# Side-chain swaps in a minibinder for a Ger(x)C spore germination protein

The binder covers an exposed strand edge on the C-terminal domain-containing Ger(x)C family spore germination protein from Bacillaceae, along with neighboring loops and helices. It has 79 residues and pairs one strand with that edge, flanked by two helices. All structures and binding effects here are computed predictions and may be mistaken.

Target sequence: MIKKGENSVCEFVGGAVIKNGKMVEVINPDETLLYNAFNDESNQGKIEVLDEGSVMILGNRMNHASSIIDGRPHFHSDLRLSVMVLETKGEASREEIKEALTALLLERYDRMFSKIQSSEADILGIGQYFRKEISREELKKWRSKYYPELVFTQDIVINIQNEGNLRMPSDKES

Starting binder: STKENFEEMEKILKEAIKALKELAKKVKDPEVKKEIRRAIYKAYILLYKVKDKLRKNDYDDFDFFIFIPVFKFYKKKSS

Here is the predicted structure of the unmutated complex.
């Protein structure tokens, strides 16, 4: 919707979760990094940490593991994020920055995934990872039977690089 | 019912692409513009999938994510 009158600015503020043609949820801008990383897509940009500190994203890599335990789907994601510290106002150590960034990203990921799972819209495409463990016929029930019971876990590993140092160890991740 | 869902998805995607293209013209920050272009690319991929399913009458559950531009209003500050 466009409003007239004062100077207006269009801002890019996230996105919509569409479930069979209907909008059922919103992903905030601070959550889109994790959405992109989940699909192993490149992210670029700055993340604010530790009050007026910031890092620049150099690369991301995500690995996934799926299993069925006691009839429930379990899905684990391991995010490796390479960053460069742009500036800090204080005296934060590398370890403090890693801890703060890890906590921030875990909180954002939990918030994003909880919203998506509650909407029962598998926009991350997690169901495709269970094709070896759930028959094609049963996968037709992914949204209604399996996805609501999905147990999701995540680890995040931060690698801080200085200017001129090597990038992430590998770009050959699937 | 399921055909109607896919027709609504096509409409949503077309409107989103239009809005994102207009946003890309207004944004000057190169990093934000790059993200908008990526959003447009993803929306086109989804649109073509939806159009293909409509052509083939091959309807299934189809859930997706799209970026949405939002207009905000505030008093102008000096440039």
């Amino acid at each position: 919707m466009i409003k007239k009158g004062e100077n207006s600015v269009c801002e890019f503020v996230g996105g919509a979760v569409i479930k069979n043609g209907k909008m059922v949820e919103v992903i905030n801008p601070d959550e889109t990094l994790l959405y992109n990383a989940f699909n192993d897509e490149s992210n670029q940009g700055k993340i604010e940490v530790l009050d007026e500190g910031s890092v620049m994203i150099l690369g991301n890599r995500m690995n996934h593991a799926s299993s069925i335990i006691d009839g429930r789907p379990h899905f684990h994601s391991d995010l490796r994020l390479s960053v460069m510290v742009l500036e800090t106002k204080g005296e934060a150590s590398r370890e403090e920055i890693k801890e703060a960034l890890t906590a921030l990203l875990l909180e954002r990921y939990d918030r994003m995934f909880s919203k998506i799972q509650s909407s029962e819209a598998d926009i991350l495409g997690i169901g495709q990872y269970f094709r070896k463990e759930i028959s094609r016929e049963e996968l037709k029930k992914w949204r209604s039977k399996y996805y609501p019971e999905l147990v999701f876990t995540q680890d995040i590993v931060i690698n801080i690089q200085n200017e001129g140092n090597l990038r992430m160890p590998s770009d050959k991740e699937s | 019912s399921t055909k109607e869902n896919f027709e609504e998805m096509e409409k949503i995607l077309k409107e989103a692409i239009k809005a994102l293209k207009e946003l890309a013209k207004k944004v000057k920050d190169p990093e934000v513009k790059k993200e908008i272009r990526r959003a447009i690319y993803k929306a086109y991929i989804l649109l073509y999938k939806v159009k293909d399913k409509l052509r083939k009458n091959d309807y299934d559950d189809f859930d997706f994510f799209i970026f949405i531009p939002v207009f905000k209003f505030y008093k102008k500050k000096s440039s």

Each variant is compared with the parent, the best design so far. Swaps are always in the binder.

## Ile12 to Met, Val70 to Arg

Methionine goes in place of Ile12, which rests on target Gly21, and arginine in place of Val70, which pairs with target Glu11 and touches Val13. By the score, the variant is far inferior. No reliable pose emerges, and neither swap can be blamed alone.

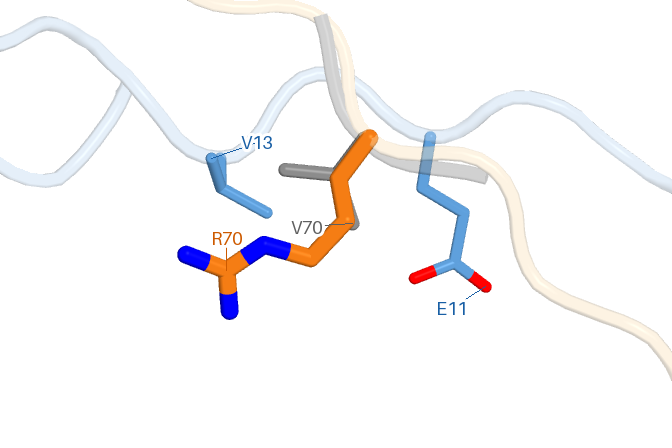
Arginine at 70 near target Glu11 and Val13, with the old side chain gray, the new one orange and target residues blue. Here and below, any dashes link polar atoms that lie close in one sampled model; a bond that most other predictions lack is treated as absent in the text.

## Phe64 to Leu

This variant has leucine in place of Phe64, which pairs with and packs against target Ile18. It scores as inferior, and its placement is uncertain. Leucine may be too small to cover what the ring covers.

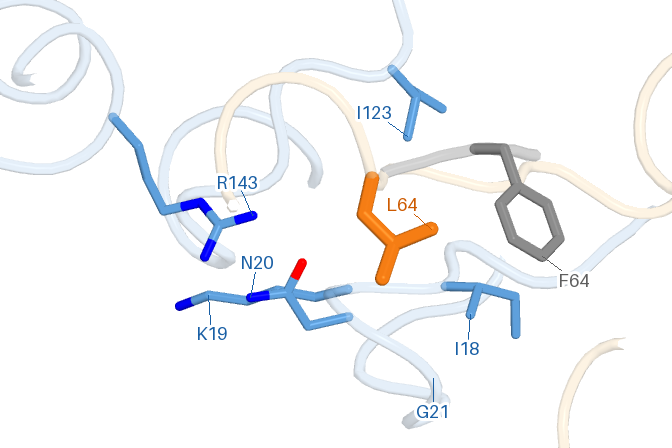
Leucine at 64, overlaid on the parent's pose near target Ile18 and Ile123.

## Ile12 to Leu

Leucine goes in place of Ile12, the helix residue against target Gly21. The result is inferior, with no dependable pose. Since the two side chains are isomers, isoleucine's branching pattern may matter here.

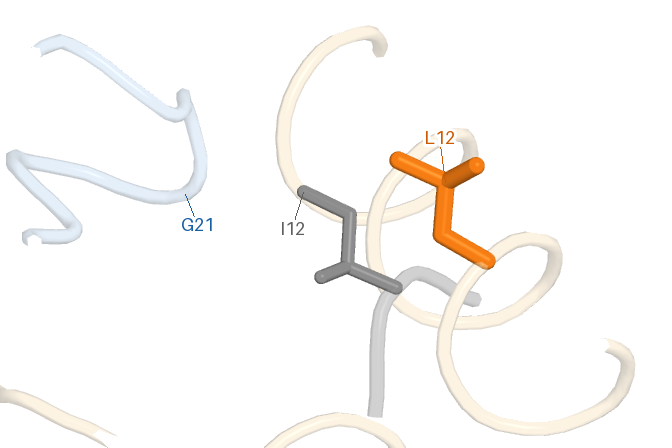
Leucine at 12 beside target Gly21.

## Leu23 to Val, Phe65 to Arg

Valine goes in place of Leu23, which touches target Cys10 and Phe12, and arginine in place of Phe65, which sits among target Gly15, Ile27, Tyr35 and Ile123. The score falls far below the parent's, and the pose is unresolved. Burying a charge in this largely nonpolar pocket is a plausible cause, though the shorter valine may contribute.

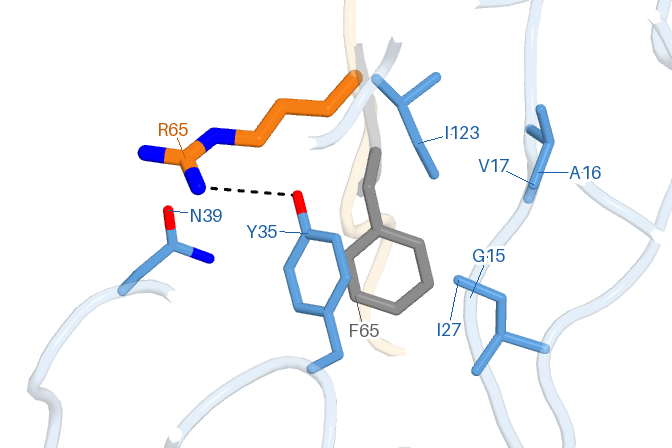
Arginine at 65 among target Gly15, Ile27, Tyr35 and Ile123.

## Glu35 to Gln, Phe67 to Glu

Glutamine goes in place of Glu35, which grazes target Gln44, and glutamate in place of Phe67, which lies on target Phe12. This variant is superior by the score and becomes the parent. Both new residues touch Phe12, and Glu67 also reaches target Thr32. Binder Val27 gains target Cys10, while binder Arg38 loses its hydrogen bond to target Ser42. The helix may settle closer around Phe12, but the swaps share the credit.

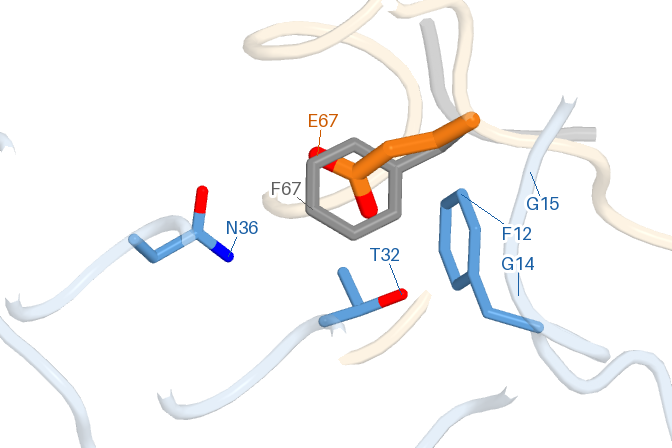
Glutamate at 67 near target Phe12, Thr32 and Asn36.

## Asp61 to Gln, Pro69 to Trp

Glutamine goes in place of Asp61, which hydrogen-bonds to target Asn20 and forms a salt bridge with Arg143. Tryptophan goes in place of Pro69, which touches target Phe12. The pair proves inferior. Gln61 hydrogen-bonds to Arg143 and Trp69 spreads over target Cys10 to Phe12, but binder Gln35 and Ile36 lose Phe12. The large ring may crowd the helix away.

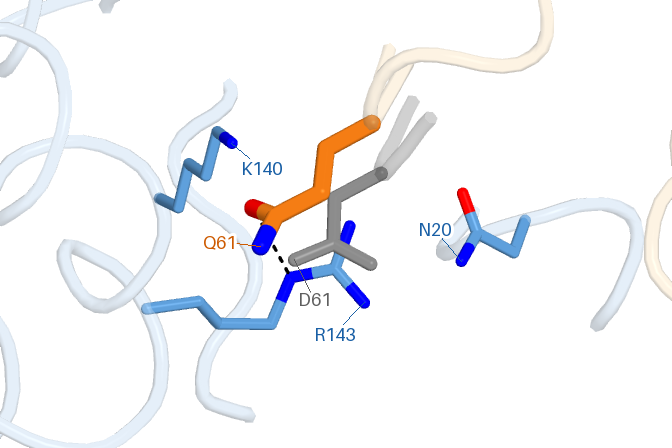
Glutamine at 61 near target Asn20 and Arg143.

## Glu67 to Lys, Ile68 to Arg

Lysine goes in place of Glu67, against target Phe12 and Thr32, and arginine in place of Ile68, which pairs with target Val13 and Gly14 and covers Gly15 and Ala16. The outcome is far inferior, without a trustworthy pose. Two long cations probably fit this tight, uncharged stretch poorly.

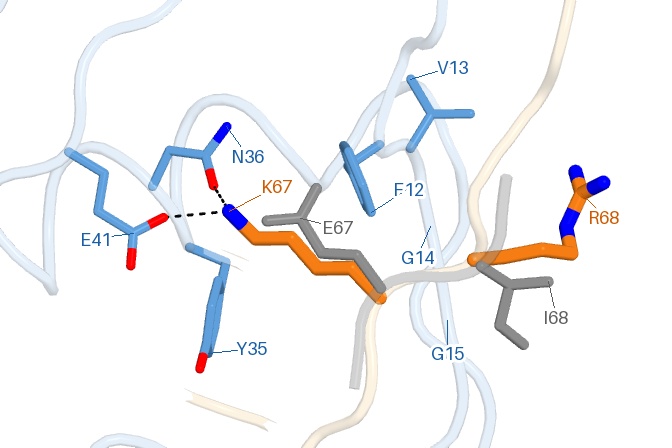
Lysine at 67 and arginine at 68 near target Phe12, Val13, Gly14 and Gly15.

## Leu20 to Tyr

Here tyrosine goes in place of Leu20, a first-helix residue with no persistent target contact. The score rates it superior, and it is carried forward. Tyr20 makes no lasting contact either, so the contacts leave the gain unexplained.

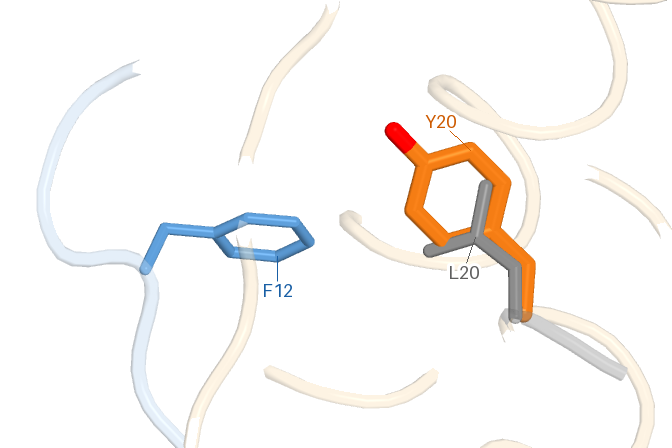
Tyrosine at 20 with target Phe12.

## Phe65 to Leu, Tyr74 to Phe

Leucine goes in place of Phe65, in the pocket by target Ile27 and Tyr35, and phenylalanine in place of Tyr74, which pairs with target Asn7 and touches Val9. Superior by the score, this is the new parent. Leu65 adds target Val17 and drops Thr32, while Phe74 keeps only Val9. Binder Asp63 and Ile68 gain packing, suggesting that the smaller leucine lets the strand seat more closely.

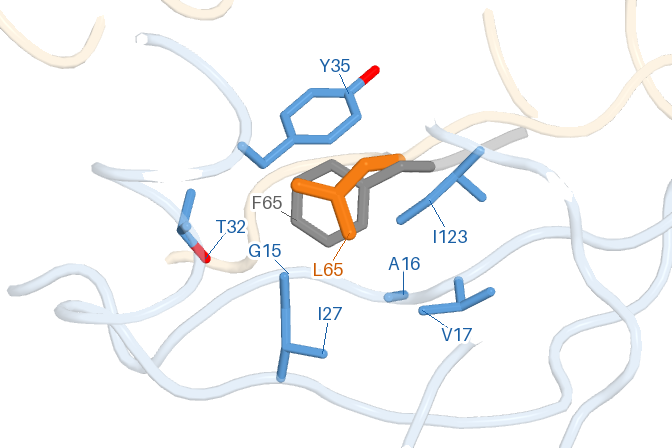
Leucine at 65 among target Val17, Ile27, Tyr35 and Ile123.

## Asp63 to Ser, Glu67 to Asn

Serine goes in place of Asp63, which hydrogen-bonds to the backbone of target Asn20 and Asp122 and forms a salt bridge with Arg143. Asparagine goes in place of Glu67, on target Phe12 and Thr32. This variant is far inferior. Ser63 loses all three polar links, the likely main cost, although Asn67 also loses Thr32.

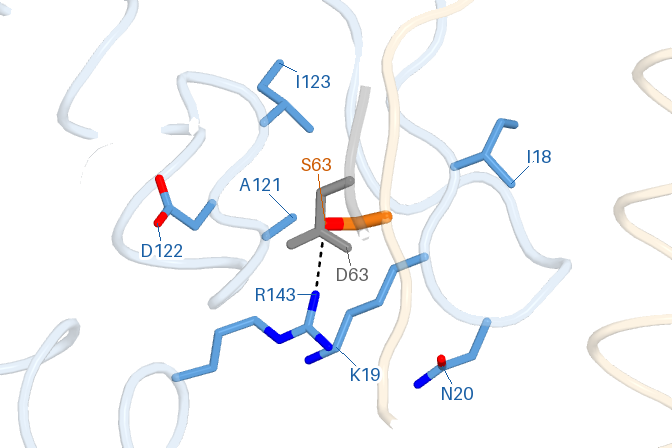
Serine at 63 near target Asn20, Asp122 and Arg143.

## Arg38 to Glu, Phe74 to Ala

Glutamate goes in place of Arg38, which brushes target Asn43 and Gln44, and alanine in place of Phe74, on target Val9. The score is about level, so the parent stays. Glu38 has no regular partner and Ala74 only skims target Asn7 and Val9. Both positions appear peripheral.

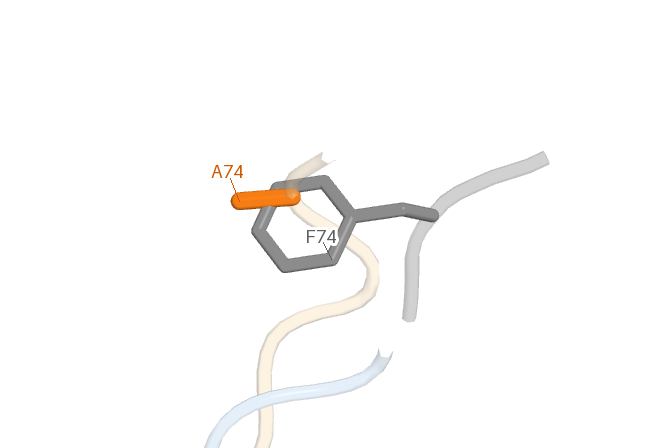
Alanine at 74 with the parent overlaid and no target residue close enough to draw.

## Phe64 to Tyr

Tyrosine goes in place of Phe64, against target Ile18. By the score it is far inferior. The pairing and packing persist, so the contacts offer no explanation, though the added hydroxyl may be hard to accommodate in nonpolar surroundings.

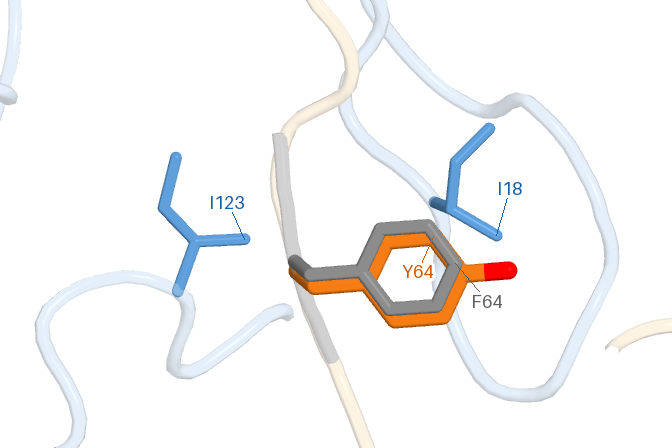
Tyrosine at 64 near target Ile18 and Ile123.

## Glu8 to Trp, Arg38 to Gln

Tryptophan goes in place of Glu8, which grazes target Gly21, and glutamine in place of Arg38, at the fringe by target Asn43 and Gln44. The variant comes out inferior. Trp8 packs on and hydrogen-bonds to Gly21, but binder Asn5 loses target Asn20, and Gln38 holds no contact. The bulky ring may displace the first helix.

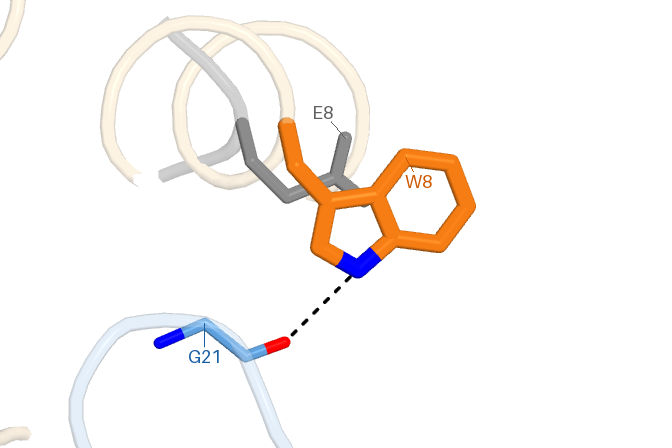
Tryptophan at 8 beside target Gly21.

## Lys34 to His, Phe74 to Tyr

Histidine goes in place of Lys34, in faint contact with target Gln44, and tyrosine in place of Phe74, on target Val9. The score scarcely moves, and neither swap is kept. His34 has no stable contact, and Tyr74 regains pairing with target Asn7. Position 74 again seems tolerant.

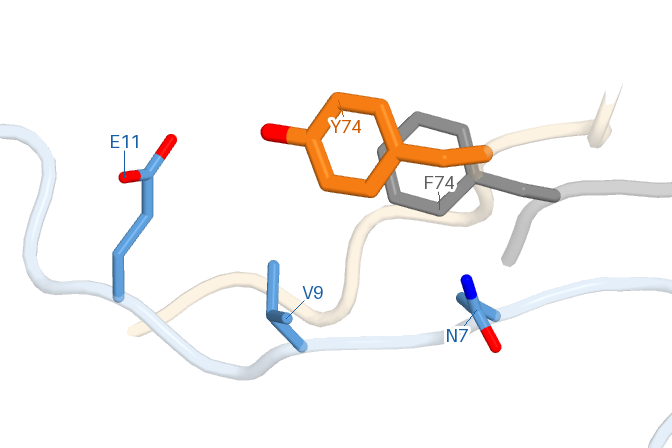
Tyrosine at 74 near target Asn7, Val9 and Glu11, with the parent overlaid.

## Asp61 to Thr

Threonine goes in place of Asp61, the loop residue linked to target Asn20 and Arg143. This swap is superior and joins the parent. Thr61 packs on target Trp142 instead, binder Asp58 forms a salt bridge with target Arg136, and the Leu65 backbone bonds to target Tyr35. The loop seems to shift into an arrangement that outweighs the lost links, including those from binder Phe62 to Asn20.

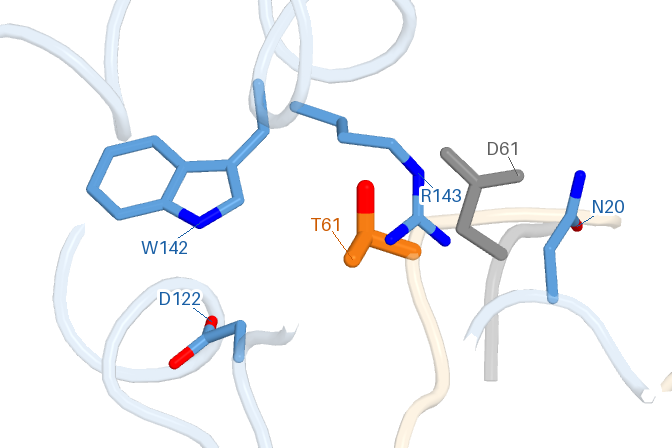
Threonine at 61 near target Asn20, Trp142 and Arg143.

## Leu65 to Phe

Phenylalanine goes in place of Leu65, which fills the pocket lined by target Val17, Ile27 and Tyr35. The score marks it far inferior. Phe65 reaches target Ile123 but loses Val17 and the hydrogen bond to Tyr35, and the loop's contacts with target Arg136 and Trp142 disappear. The ring is probably too bulky, which supports leucine as the source of the earlier paired gain.

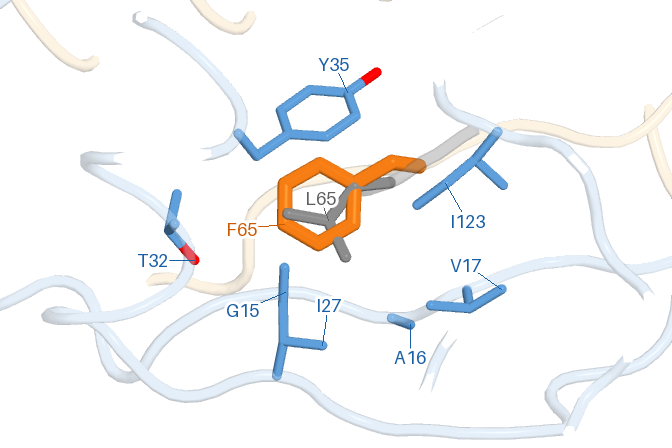
Phenylalanine at 65 among target Val17, Ile27, Tyr35 and Ile123.

## Asp63 to Lys

Lysine goes in place of Asp63, which ties together target Asn20, Asp122 and Arg143. The variant is far inferior and has no convincing pose. Like serine, lysine cannot reproduce the carboxylate's bonds, and Arg143 probably repels it.

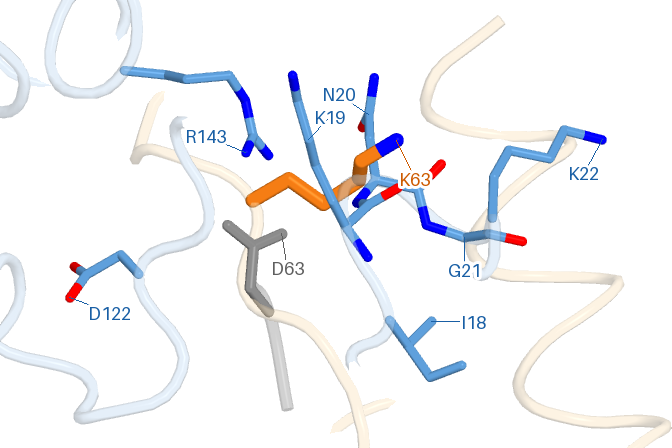
Lysine at 63, overlaid on the parent's pose near target Asn20, Asp122 and Arg143.

## The resulting design

The best design carries Tyr20, Gln35, Thr61, Leu65, Glu67 and Phe74. It is far superior to the start by the score, and its interface is predicted with confidence.

Final binder: STKENFEEMEKILKEAIKAYKELAKKVKDPEVKKQIRRAIYKAYILLYKVKDKLRKNDYDTFDFLIEIPVFKFFKKKSS

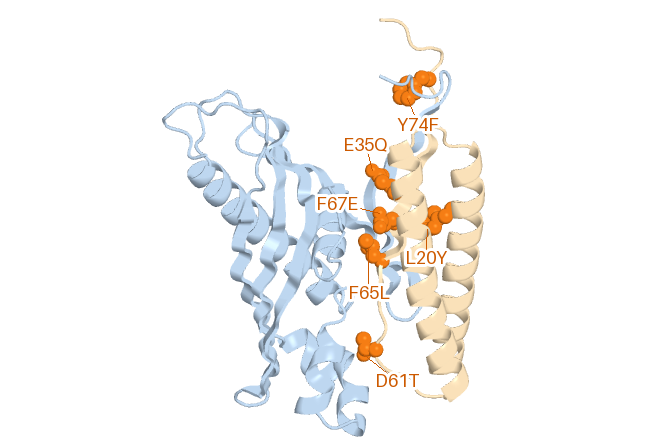
The whole complex, with the target pale blue, the binder pale orange and the changed side chains as orange spheres.

## What this target wants

The predictions favor a binder strand, residues 64 to 72, paired along target Val9 to Ile18. Its key side chains are nonpolar and closely sized: phenylalanine at 64 against target Ile18, and leucine at 65 beside target Val17, Ile27 and Tyr35. In the preceding loop, they favor aspartate at 63, facing target Arg143 and the nearby backbone, and a small threonine at 61 against target Trp142.

Gln35 and Glu67 together suit target Phe12, Ile12 suits target Gly21, and Tyr20 helps without an evident contact. Binder positions 34, 38 and 74 look permissive.

The computed results argue against serine or lysine at 63, leucine or tyrosine at 64, and a ring at 65. Arginine at 65, 68 or 70 and tryptophan at 8 or 69 also look unfavorable, although each is tested only alongside another swap.